# Sequence Changes in an Antibody Fv Against an Actinomyces Recombinase Domain

The target was the resolvase/invertase-type recombinase catalytic domain-containing protein from Actinomyces.

Target sequence: MHTPEEIIIPGSRAIGYRRIIPDDSIASISRCCQQYSLNNIGLYYDLPDETAGIDRALHVAASPANNIRYLITPTIDHPTGGSQERYHRLIGALAATGLGLIITKPEPTLITVRSNT

Starting antibody Fv, with residues numbered sequentially along each chain: VH: DVQLQESGPSLVKPSQTLSLTCSVTGDSVTNNFWSWIRKFPGNRLEYMGYVDENGYSDYNPSLKSRISITRDTSKNQYYLDLNSVTTEDTATYYCANLLYGYWGQGTLVTVSA VL: DIVLTQSPATLSVTPGNSVSLSCRASQSIGEYVHWYQQKSHESPRLLIKYADELESGIPSRFRGRGRGTRFRLSINSVETEDFGMYFCQQLYKRPMTFGGGTKLEIK

In silico complex, binder last:
Amino acid sequence: MHTPEEIIIPGSRAIGYRRIIPDDSIASISRCCQQYSLNNIGLYYDLPDETAGIDRALHVAASPANNIRYLITPTIDHPTGGSQERYHRLIGALAATGLGLIITKPEPTLITVRSNT
Amino acid sequence: DVQLQESGPSLVKPSQTLSLTCSVTGDSVTNNFWSWIRKFPGNRLEYMGYVDENGYSDYNPSLKSRISITRDTSKNQYYLDLNSVTTEDTATYYCANLLYGYWGQGTLVTVSA
Amino acid sequence: DIVLTQSPATLSVTPGNSVSLSCRASQSIGEYVHWYQQKSHESPRLLIKYADELESGIPSRFRGRGRGTRFRLSINSVETEDFGMYFCQQLYKRPMTFGGGTKLEIK
């Protein structure tokens, strides 16, 4: 018996994001979508020294017309590239949009960020 | 397994548009990004550009004024159009996914009057 | 653009001997280098991912090393099927680029 946790809602629309690094993460996003019956409507990526991919992903997720509930990524280092500045920017974007973040490794974990107000 | 296959003409006249098709099986052109590469006589490889999972394309700056890479998700194909070719565009053209090392067999295109 | 400079341009070797091929990047690119082999009339074949990860199905006589700006591909005890062109490719940032290649030929 455990306390209730936030629930990944089946059928929800999601987008995936990954940075191209040696950890070969594409299968973990696909597996997560299958496990939770998520509707993955796009996969965005960056090479190691790029940010346009995560910026495009967040822009698409922010549009209400897209009705995207989740951003799915293998680890937090993918969208942030290990940068503290990018981490804070990501957290701010999640708080502003209400977008849920699913980290797939080692197993899917849902993170939601609440606004301070 | 993923397979890529180039198709198109082997001979193109100067000033015309070179048009090639890459047919992909075993994966979707909506997954990751898909590239065109060419190998010149003398074995120099040149990255030409890609189309990504959302239909966004980006190109080698040396070609950007005359290249277009597009896709058709219903046919699981992506395409190269290279305008205003000259004999310097004679090369073997490959479609490829450079992240995973998947390459087509290559097609030699000769630009000659 | 990131320039990859491969040396030597040509390397002559007797089968059974070992060789090492160089790839130098114009800026630091971490470990984000792939190595390819291309024989005449064939497509490039991926040998090494991310500087040092041997691709499945590639013989263990191939070994990659390096990080930053200097990378090497080693072939222990060269076999007759190893002759051909070898290319490095960076995947650190767009546009991805290739080295000029090293031709490995029989001495």

Both the structures and the binding outcomes reported here were computed, with each outcome judged from the interface in a predicted structure; nothing was measured.

## 1. Heavy-chain Y56W with light-chain Y50A

This variant carried two swaps. Heavy-chain Tyr56, in CDR-H2, had lain against target Arg56, a helix residue. Light-chain Tyr50, in CDR-L2, had covered target Ile21 and Pro22, which sit in a loop. The first swap exchanged one aromatic side chain for a larger one; the second cut a tyrosine back to a methyl group.

Judged against the parent sequence, the Y56W and Y50A variant's hold on the target was predicted to be looser, so the parent sequence stayed unchanged. The model gave no reliable placement for either new residue, and the two effects could not be separated. Loss of the aromatic surface at light-chain position 50 was one plausible cause.

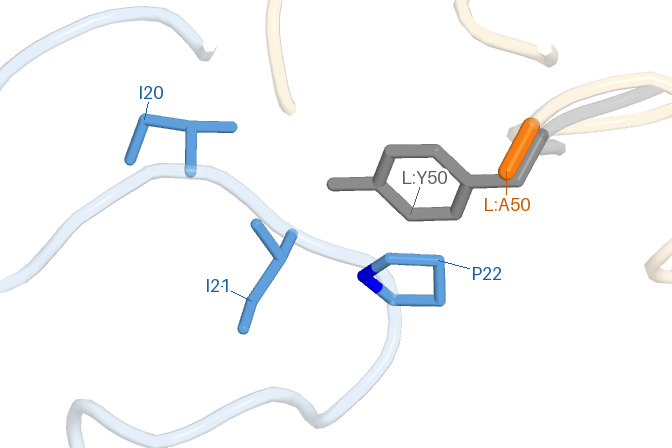
Light-chain Y50A laid onto the earlier design's pose, with the old side chain in gray, the new one in orange and target residues Ile20, Ile21 and Pro22 in blue. Here and below, any dashes link polar atoms that lie close in one sampled model; a bond that most other predictions lack is treated as absent in the text.

## 2. Light-chain Y32G

Light-chain Tyr32, in CDR-L1, had packed against target Pro22 and Pro48, bridging two loops. The swap to glycine removed the whole side chain.

With Y32G installed, the binder was predicted to be far inferior, and the swap was not kept. The predicted complex was too uncertain for new contacts to be read. The likely reason was the loss of an aromatic ring that had covered two prolines, since glycine offers no side chain to replace it.

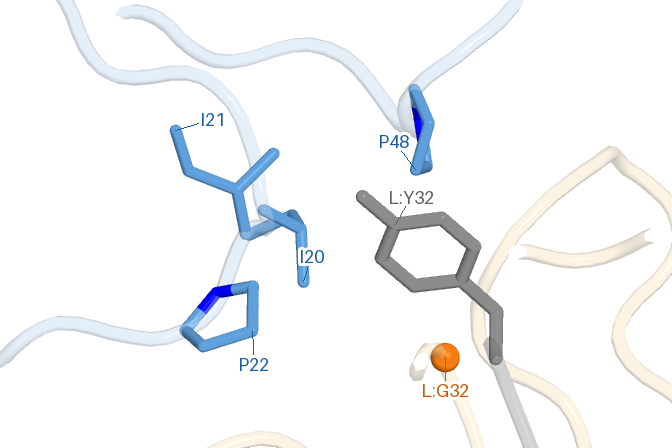
Light-chain Y32G, drawn with target residues Ile20, Ile21, Pro22 and Pro48.

## 3. Light-chain Y50L

This variant returned to light-chain position 50, in CDR-L2, this time alone. The parent tyrosine rested on target Ile21 and Pro22. Leucine is also hydrophobic, but it is smaller and has neither a ring nor a hydroxyl group.

Once the Y50L variant was considered, binding was expected to decrease greatly relative to the parent sequence, which remained in place. No dependable set of contacts emerged for Leu50. Because leucine is itself greasy, hydrophobicity alone did not appear to be enough here; the tyrosine's larger aromatic surface probably mattered.

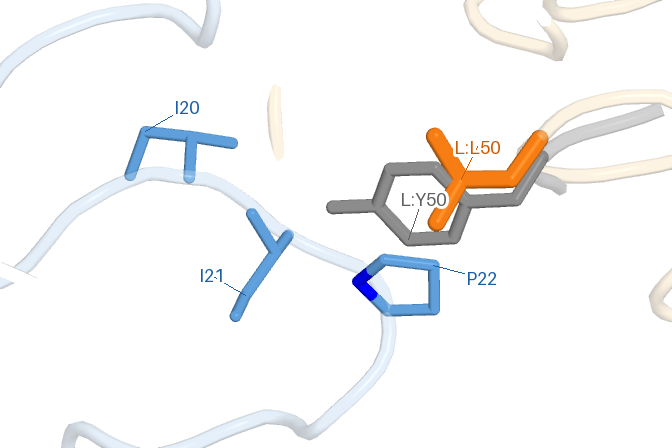
Light-chain Y50L laid onto the earlier design's pose, with target residues Ile20, Ile21 and Pro22.

## 4. Light-chain K93Y

Light-chain Lys93, in CDR-L3, had made only slight contact with target Leu47, Asp49 and Glu50, all in one loop. The swap replaced a flexible, positively charged side chain with a neutral aromatic one.

With K93Y, the binder was predicted to hold the target much less firmly, and the parent sequence was retained. The position of Tyr93 against the target could not be trusted. Lysine's positive charge suited a neighborhood containing two acidic target residues, and its loss may have contributed, although the parent's light contact did not fully explain so large a drop.

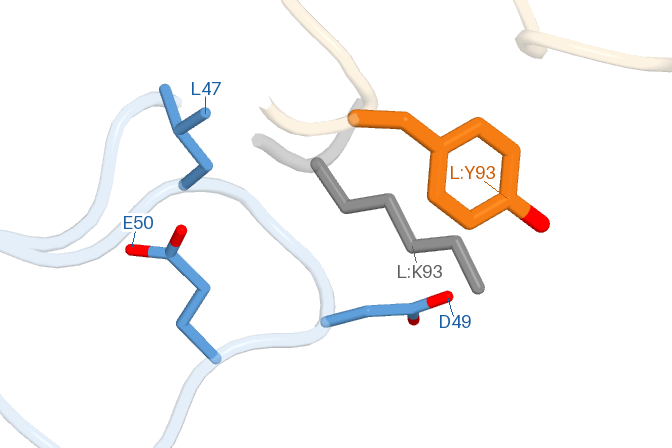
Light-chain K93Y, drawn with target residues Leu47, Asp49 and Glu50.

## 5. Heavy-chain E53F

Heavy-chain Glu53, in CDR-H2, had lain against target Leu43 and Tyr45 on a strand, and its side chain had hydrogen-bonded to the backbone of target Tyr44. Phenylalanine replaced this acidic group with an uncharged aromatic ring.

Judged against the parent sequence, the E53F variant's predicted hold on the target was neither firmer nor looser, and the swap was not carried forward. Phe53 still covered Leu43 and Tyr45 but made no hydrogen bond to Tyr44. Elsewhere, the backbone hydrogen bond between light-chain Tyr92 and target Asp49 disappeared. Retained hydrophobic contact may have offset the lost polar ones.

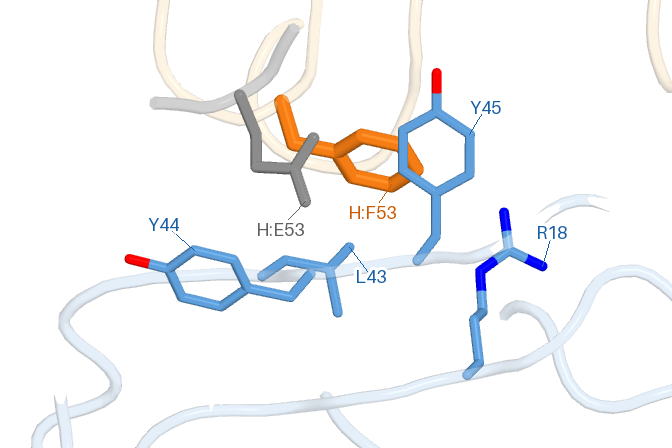
Heavy-chain E53F, drawn with target residues Arg18, Leu43, Tyr44 and Tyr45.

## 6. Heavy-chain E53Q

The same CDR-H2 residue was then changed to glutamine. As before, the parent Glu53 touched target Leu43 and Tyr45 and hydrogen-bonded to the backbone of Tyr44. Glutamine is close to glutamate in size but carries no charge.

With E53Q installed, the binder was predicted to be equivalent, so the parent sequence did not change. Gln53 kept its contact with Leu43 but lost those with Tyr44 and Tyr45, while heavy-chain Asp52 no longer packed against Tyr45. Together with the phenylalanine result, this suggested that a negative charge at position 53 was not essential.

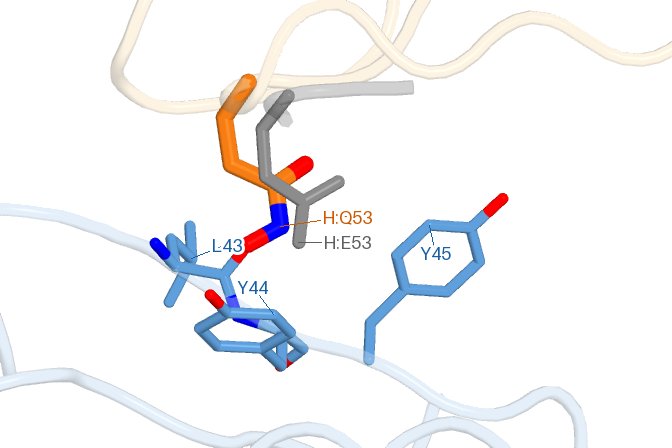
Heavy-chain E53Q, drawn with target residues Leu43, Tyr44 and Tyr45.

## 7. Light-chain R94H

Light-chain Arg94, in CDR-L3, had been heavily engaged. It packed against target Tyr45, Leu47 and Glu50, hydrogen-bonded to Tyr45, and formed a salt bridge with Glu50. Its own backbone also hydrogen-bonded to Glu50. Histidine is smaller and aromatic, and it is less reliably charged.

Once the R94H variant was considered, binding was expected to increase relative to the parent sequence, and the swap was carried forward. His94 lost its contacts with Tyr45 but still packed against Leu47 and Glu50, with hydrogen bonds to Glu50 from both side chain and backbone. Light-chain Lys93 now also lay against Glu50. The smaller side chain may have fitted this loop better while preserving its polar link to the acid.

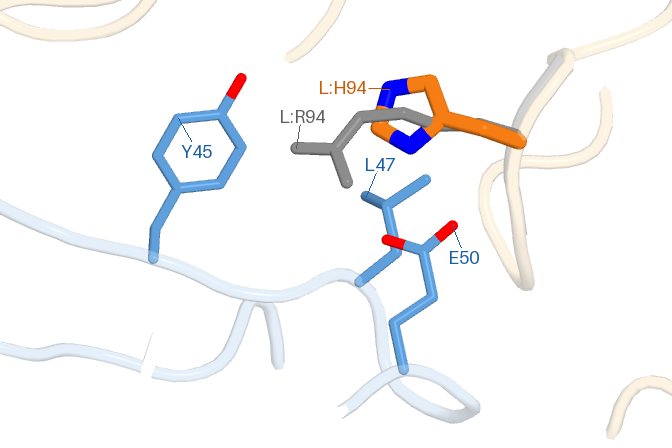
Light-chain R94H, drawn with target residues Tyr45, Leu47 and Glu50.

## 8. Heavy-chain N54Q

In the updated parent sequence, heavy-chain Asn54, in CDR-H2, packed against target Tyr44, and its side chain hydrogen-bonded to the backbone of Leu43. Glutamine kept the same amide group on a side chain one carbon longer.

With N54Q, the binder was predicted to hold the target just as firmly, and the swap was not adopted. Gln54 moved its contact to target Gly42 and lost the hydrogen bond to Leu43. The extra length probably shifted the amide's reach, with no net effect on predicted binding.

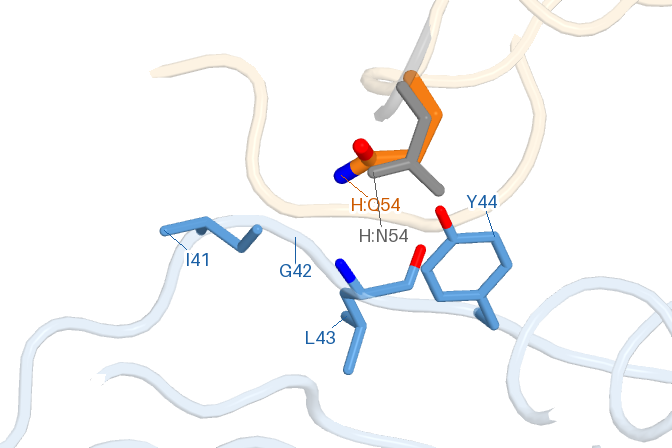
Heavy-chain N54Q, drawn with target residues Ile41, Gly42, Leu43 and Tyr44.

## 9. Light-chain M96F

Light-chain Met96, in CDR-L3, had packed against target Leu47. The swap exchanged a flexible hydrophobic side chain for a bulkier, more rigid aromatic one.

Judged against the parent sequence, the M96F variant's hold on the target was predicted to be far looser, and methionine was kept. The model did not settle on a trustworthy arrangement for Phe96. Both residues are hydrophobic, so the difference more likely lay in size and flexibility than in polarity.

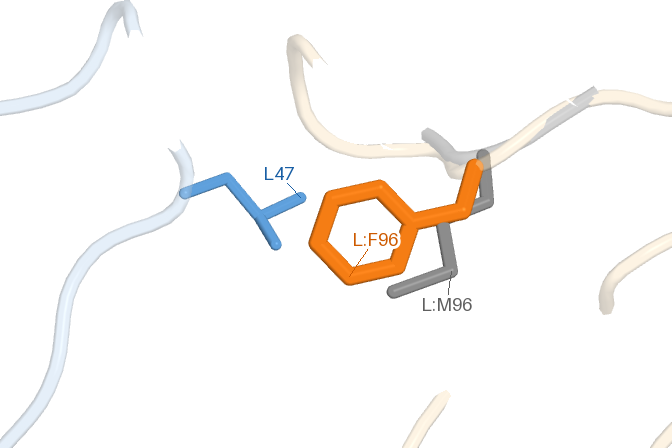
Light-chain M96F laid onto the earlier design's pose, with target residue Leu47.

## 10. Heavy-chain Y100G

Heavy-chain Tyr100, in CDR-H3, had made only glancing contact with target Arg18, on a strand, and Ile26, in a helix. Glycine removed the entire side chain.

With Y100G installed, the binder was predicted to be far inferior, and the parent sequence stood. The new complex was not predicted clearly enough to describe. The modest parent contacts did not account for the size of the loss; glycine's added backbone flexibility in this loop was a possible contributor.

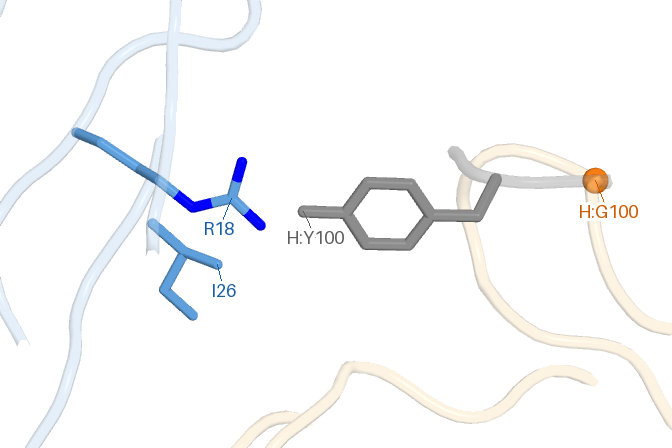
Heavy-chain Y100G laid onto the earlier design's pose, with target residues Arg18 and Ile26.

## 11. Light-chain Y92P

Light-chain Tyr92, in CDR-L3, had packed against target Pro48 and Asp49, and its backbone had hydrogen-bonded to the backbone of Asp49. Proline replaced the aromatic ring with a small, rigid one.

Once the Y92P variant was considered, binding was expected to decrease greatly relative to the parent sequence, which was left unaltered. Contacts for Pro92 could not be assigned with confidence. The likely reason was the loss of the aromatic side chain combined with proline's restriction of the backbone.

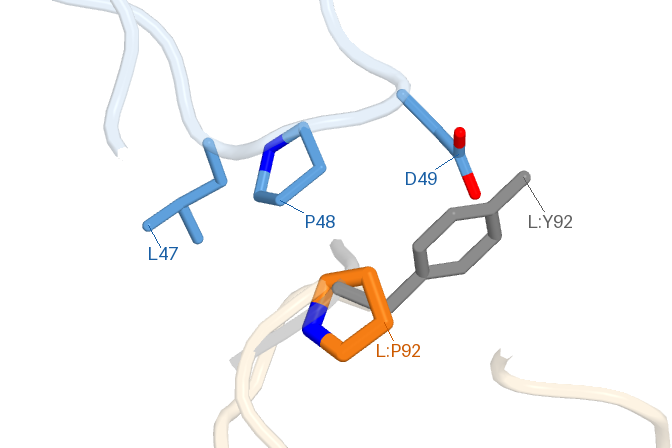
Light-chain Y92P, drawn with target residues Leu47, Pro48 and Asp49.

## 12. Heavy-chain V29F

Heavy-chain Val29, in CDR-H1, had no lasting contact with the target. Phenylalanine introduced a much larger, aromatic side chain at this position.

With V29F, the binder was predicted to hold the target more firmly, and the swap joined the parent sequence alongside R94H. Phe29 made no lasting contact with the target either. The contacts therefore did not explain the gain; an indirect effect within the antibody was possible but not shown.

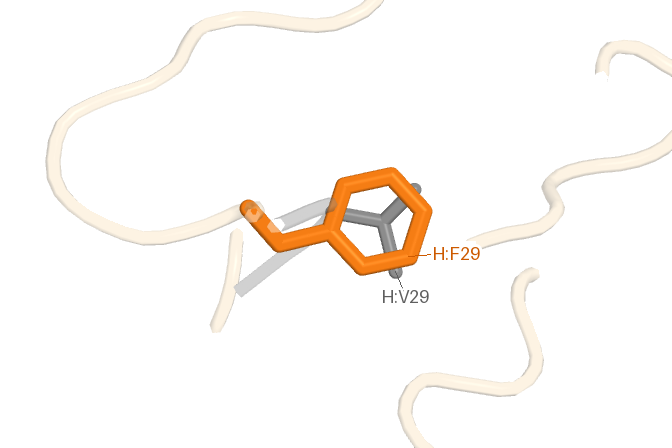
Heavy-chain V29F, with no target residue close enough to be drawn.

## 13. Heavy-chain N31Q with light-chain L91R

Two swaps were combined. Heavy-chain Asn31, in CDR-H1, had packed against target Ile26 and Leu43, while its backbone hydrogen-bonded to Tyr45. Light-chain Leu91, in CDR-L3, had only brushed target Ile20, Leu47 and Pro48. Glutamine lengthened the first side chain; arginine put a positive charge in place of the second.

Judged against the parent sequence, the N31Q and L91R variant's hold on the target was predicted to be looser, and neither swap was kept. Gln31 had no lasting target contact, while Arg91 touched the same three residues as lightly as before. Heavy-chain Tyr100 gained packing against Ile26, but light-chain His94 lost its hydrogen bond to Glu50. The lost contacts at position 31 offered a plausible reason, though the pairing left each swap's share unknown.

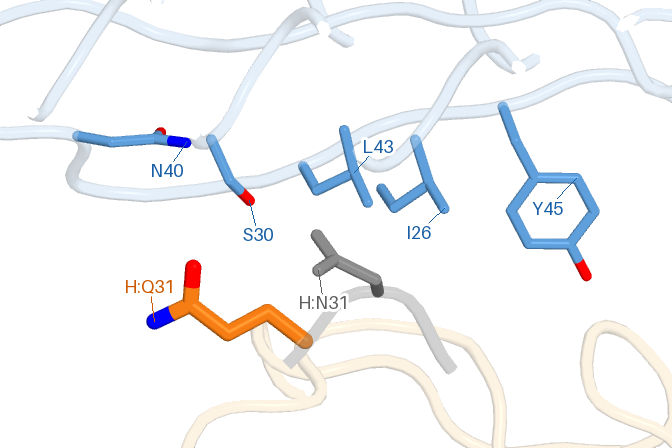
Heavy-chain N31Q, drawn with target residues Ile26, Ser30, Asn40, Leu43 and Tyr45.

## 14. Heavy-chain Y50D with light-chain Y92W

This variant also paired two swaps. Heavy-chain Tyr50, in CDR-H2, had lightly touched target Arg56. Light-chain Tyr92, in CDR-L3, packed against target Pro48 and Asp49 and shared a backbone hydrogen bond with Asp49. Aspartate made the first position smaller and acidic; tryptophan enlarged the aromatic surface at the second.

With Y50D and Y92W installed, the binder was predicted to be superior, and both swaps were carried forward. Asp50 made only slight contact, now with Tyr45. Trp92 kept all the tyrosine's contacts and added a side-chain hydrogen bond to Asp49, while light-chain His94 gained packing and a hydrogen bond to Tyr45. Tryptophan's broad ring and polar group suited this proline-and-acid surface, but the gain could not be assigned to either swap alone.

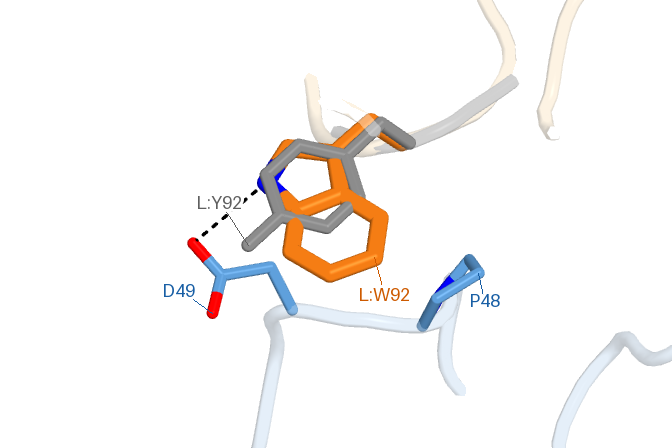
Light-chain Y92W, drawn with target residues Pro48 and Asp49.

## 15. Light-chain E31D

Light-chain Glu31, in CDR-L1, had only grazed target Pro22. Aspartate kept the negative charge on a side chain one carbon shorter.

Once the E31D variant was considered, binding was expected to stay level with the parent sequence, and the swap was not adopted. Asp31 no longer had a lasting target contact. So slight a contact probably contributed little to begin with.

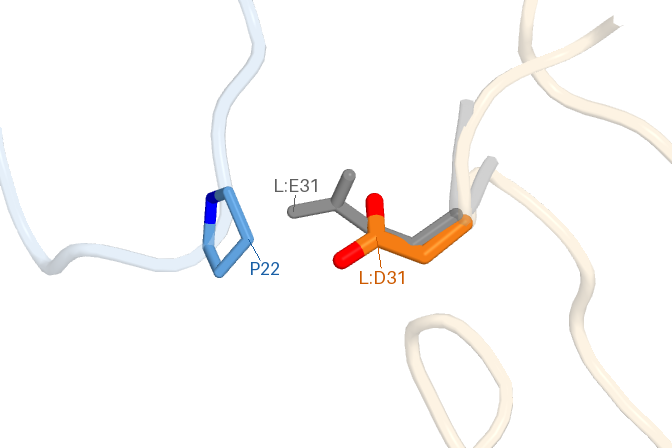
Light-chain E31D, drawn with target residue Pro22.

## The final design

The best design was the parent sequence left by the fourteenth variant. It carried heavy-chain V29F and Y50D with light-chain R94H and Y92W, and was predicted to bind far better than the starting antibody.

Final antibody Fv: VH: DVQLQESGPSLVKPSQTLSLTCSVTGDSFTNNFWSWIRKFPGNRLEYMGDVDENGYSDYNPSLKSRISITRDTSKNQYYLDLNSVTTEDTATYYCANLLYGYWGQGTLVTVSA VL: DIVLTQSPATLSVTPGNSVSLSCRASQSIGEYVHWYQQKSHESPRLLIKYADELESGIPSRFRGRGRGTRFRLSINSVETEDFGMYFCQQLWKHPMTFGGGTKLEIK

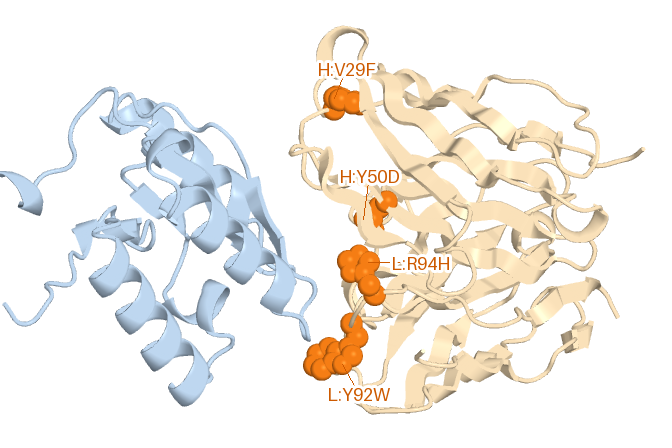
The whole final complex, with the target in pale blue, the binder in pale orange, and the side chains that differ from the start as orange spheres.

## What this target wants from a binder

The predictions favored a light chain that covered the target's two loops with aromatic side chains. Tyrosine at light-chain position 32 served target Ile21, Pro22 and Pro48, and glycine there was predicted to be very costly. Tyrosine at position 50 covered Ile21 and Pro22; leucine alone was a poor substitute, and alanine appeared only in a losing pair.

In CDR-L3, the predictions favored a large aromatic residue at position 92, against Pro48 and Asp49. Proline fared badly, while tryptophan featured in a winning pair, so its own share remained uncertain. Lysine at 93 and histidine at 94 suited the area around Glu50, with histidine predicted to do better than arginine. Methionine at 96 suited Leu47, and phenylalanine was best avoided.

The heavy chain's CDR-H2 was more forgiving where it met the target's strand. Position 53 tolerated acidic, amide and aromatic side chains, and position 54 accepted either asparagine or glutamine. Tyrosine at 56 packed against and hydrogen-bonded to Arg56 in the final model, but its replacement was never tested alone. In CDR-H3, Tyr100 was worth keeping over glycine despite its modest contacts. Phenylalanine at position 29 was favored for reasons the interface did not reveal, a reminder that useful changes need not touch the target.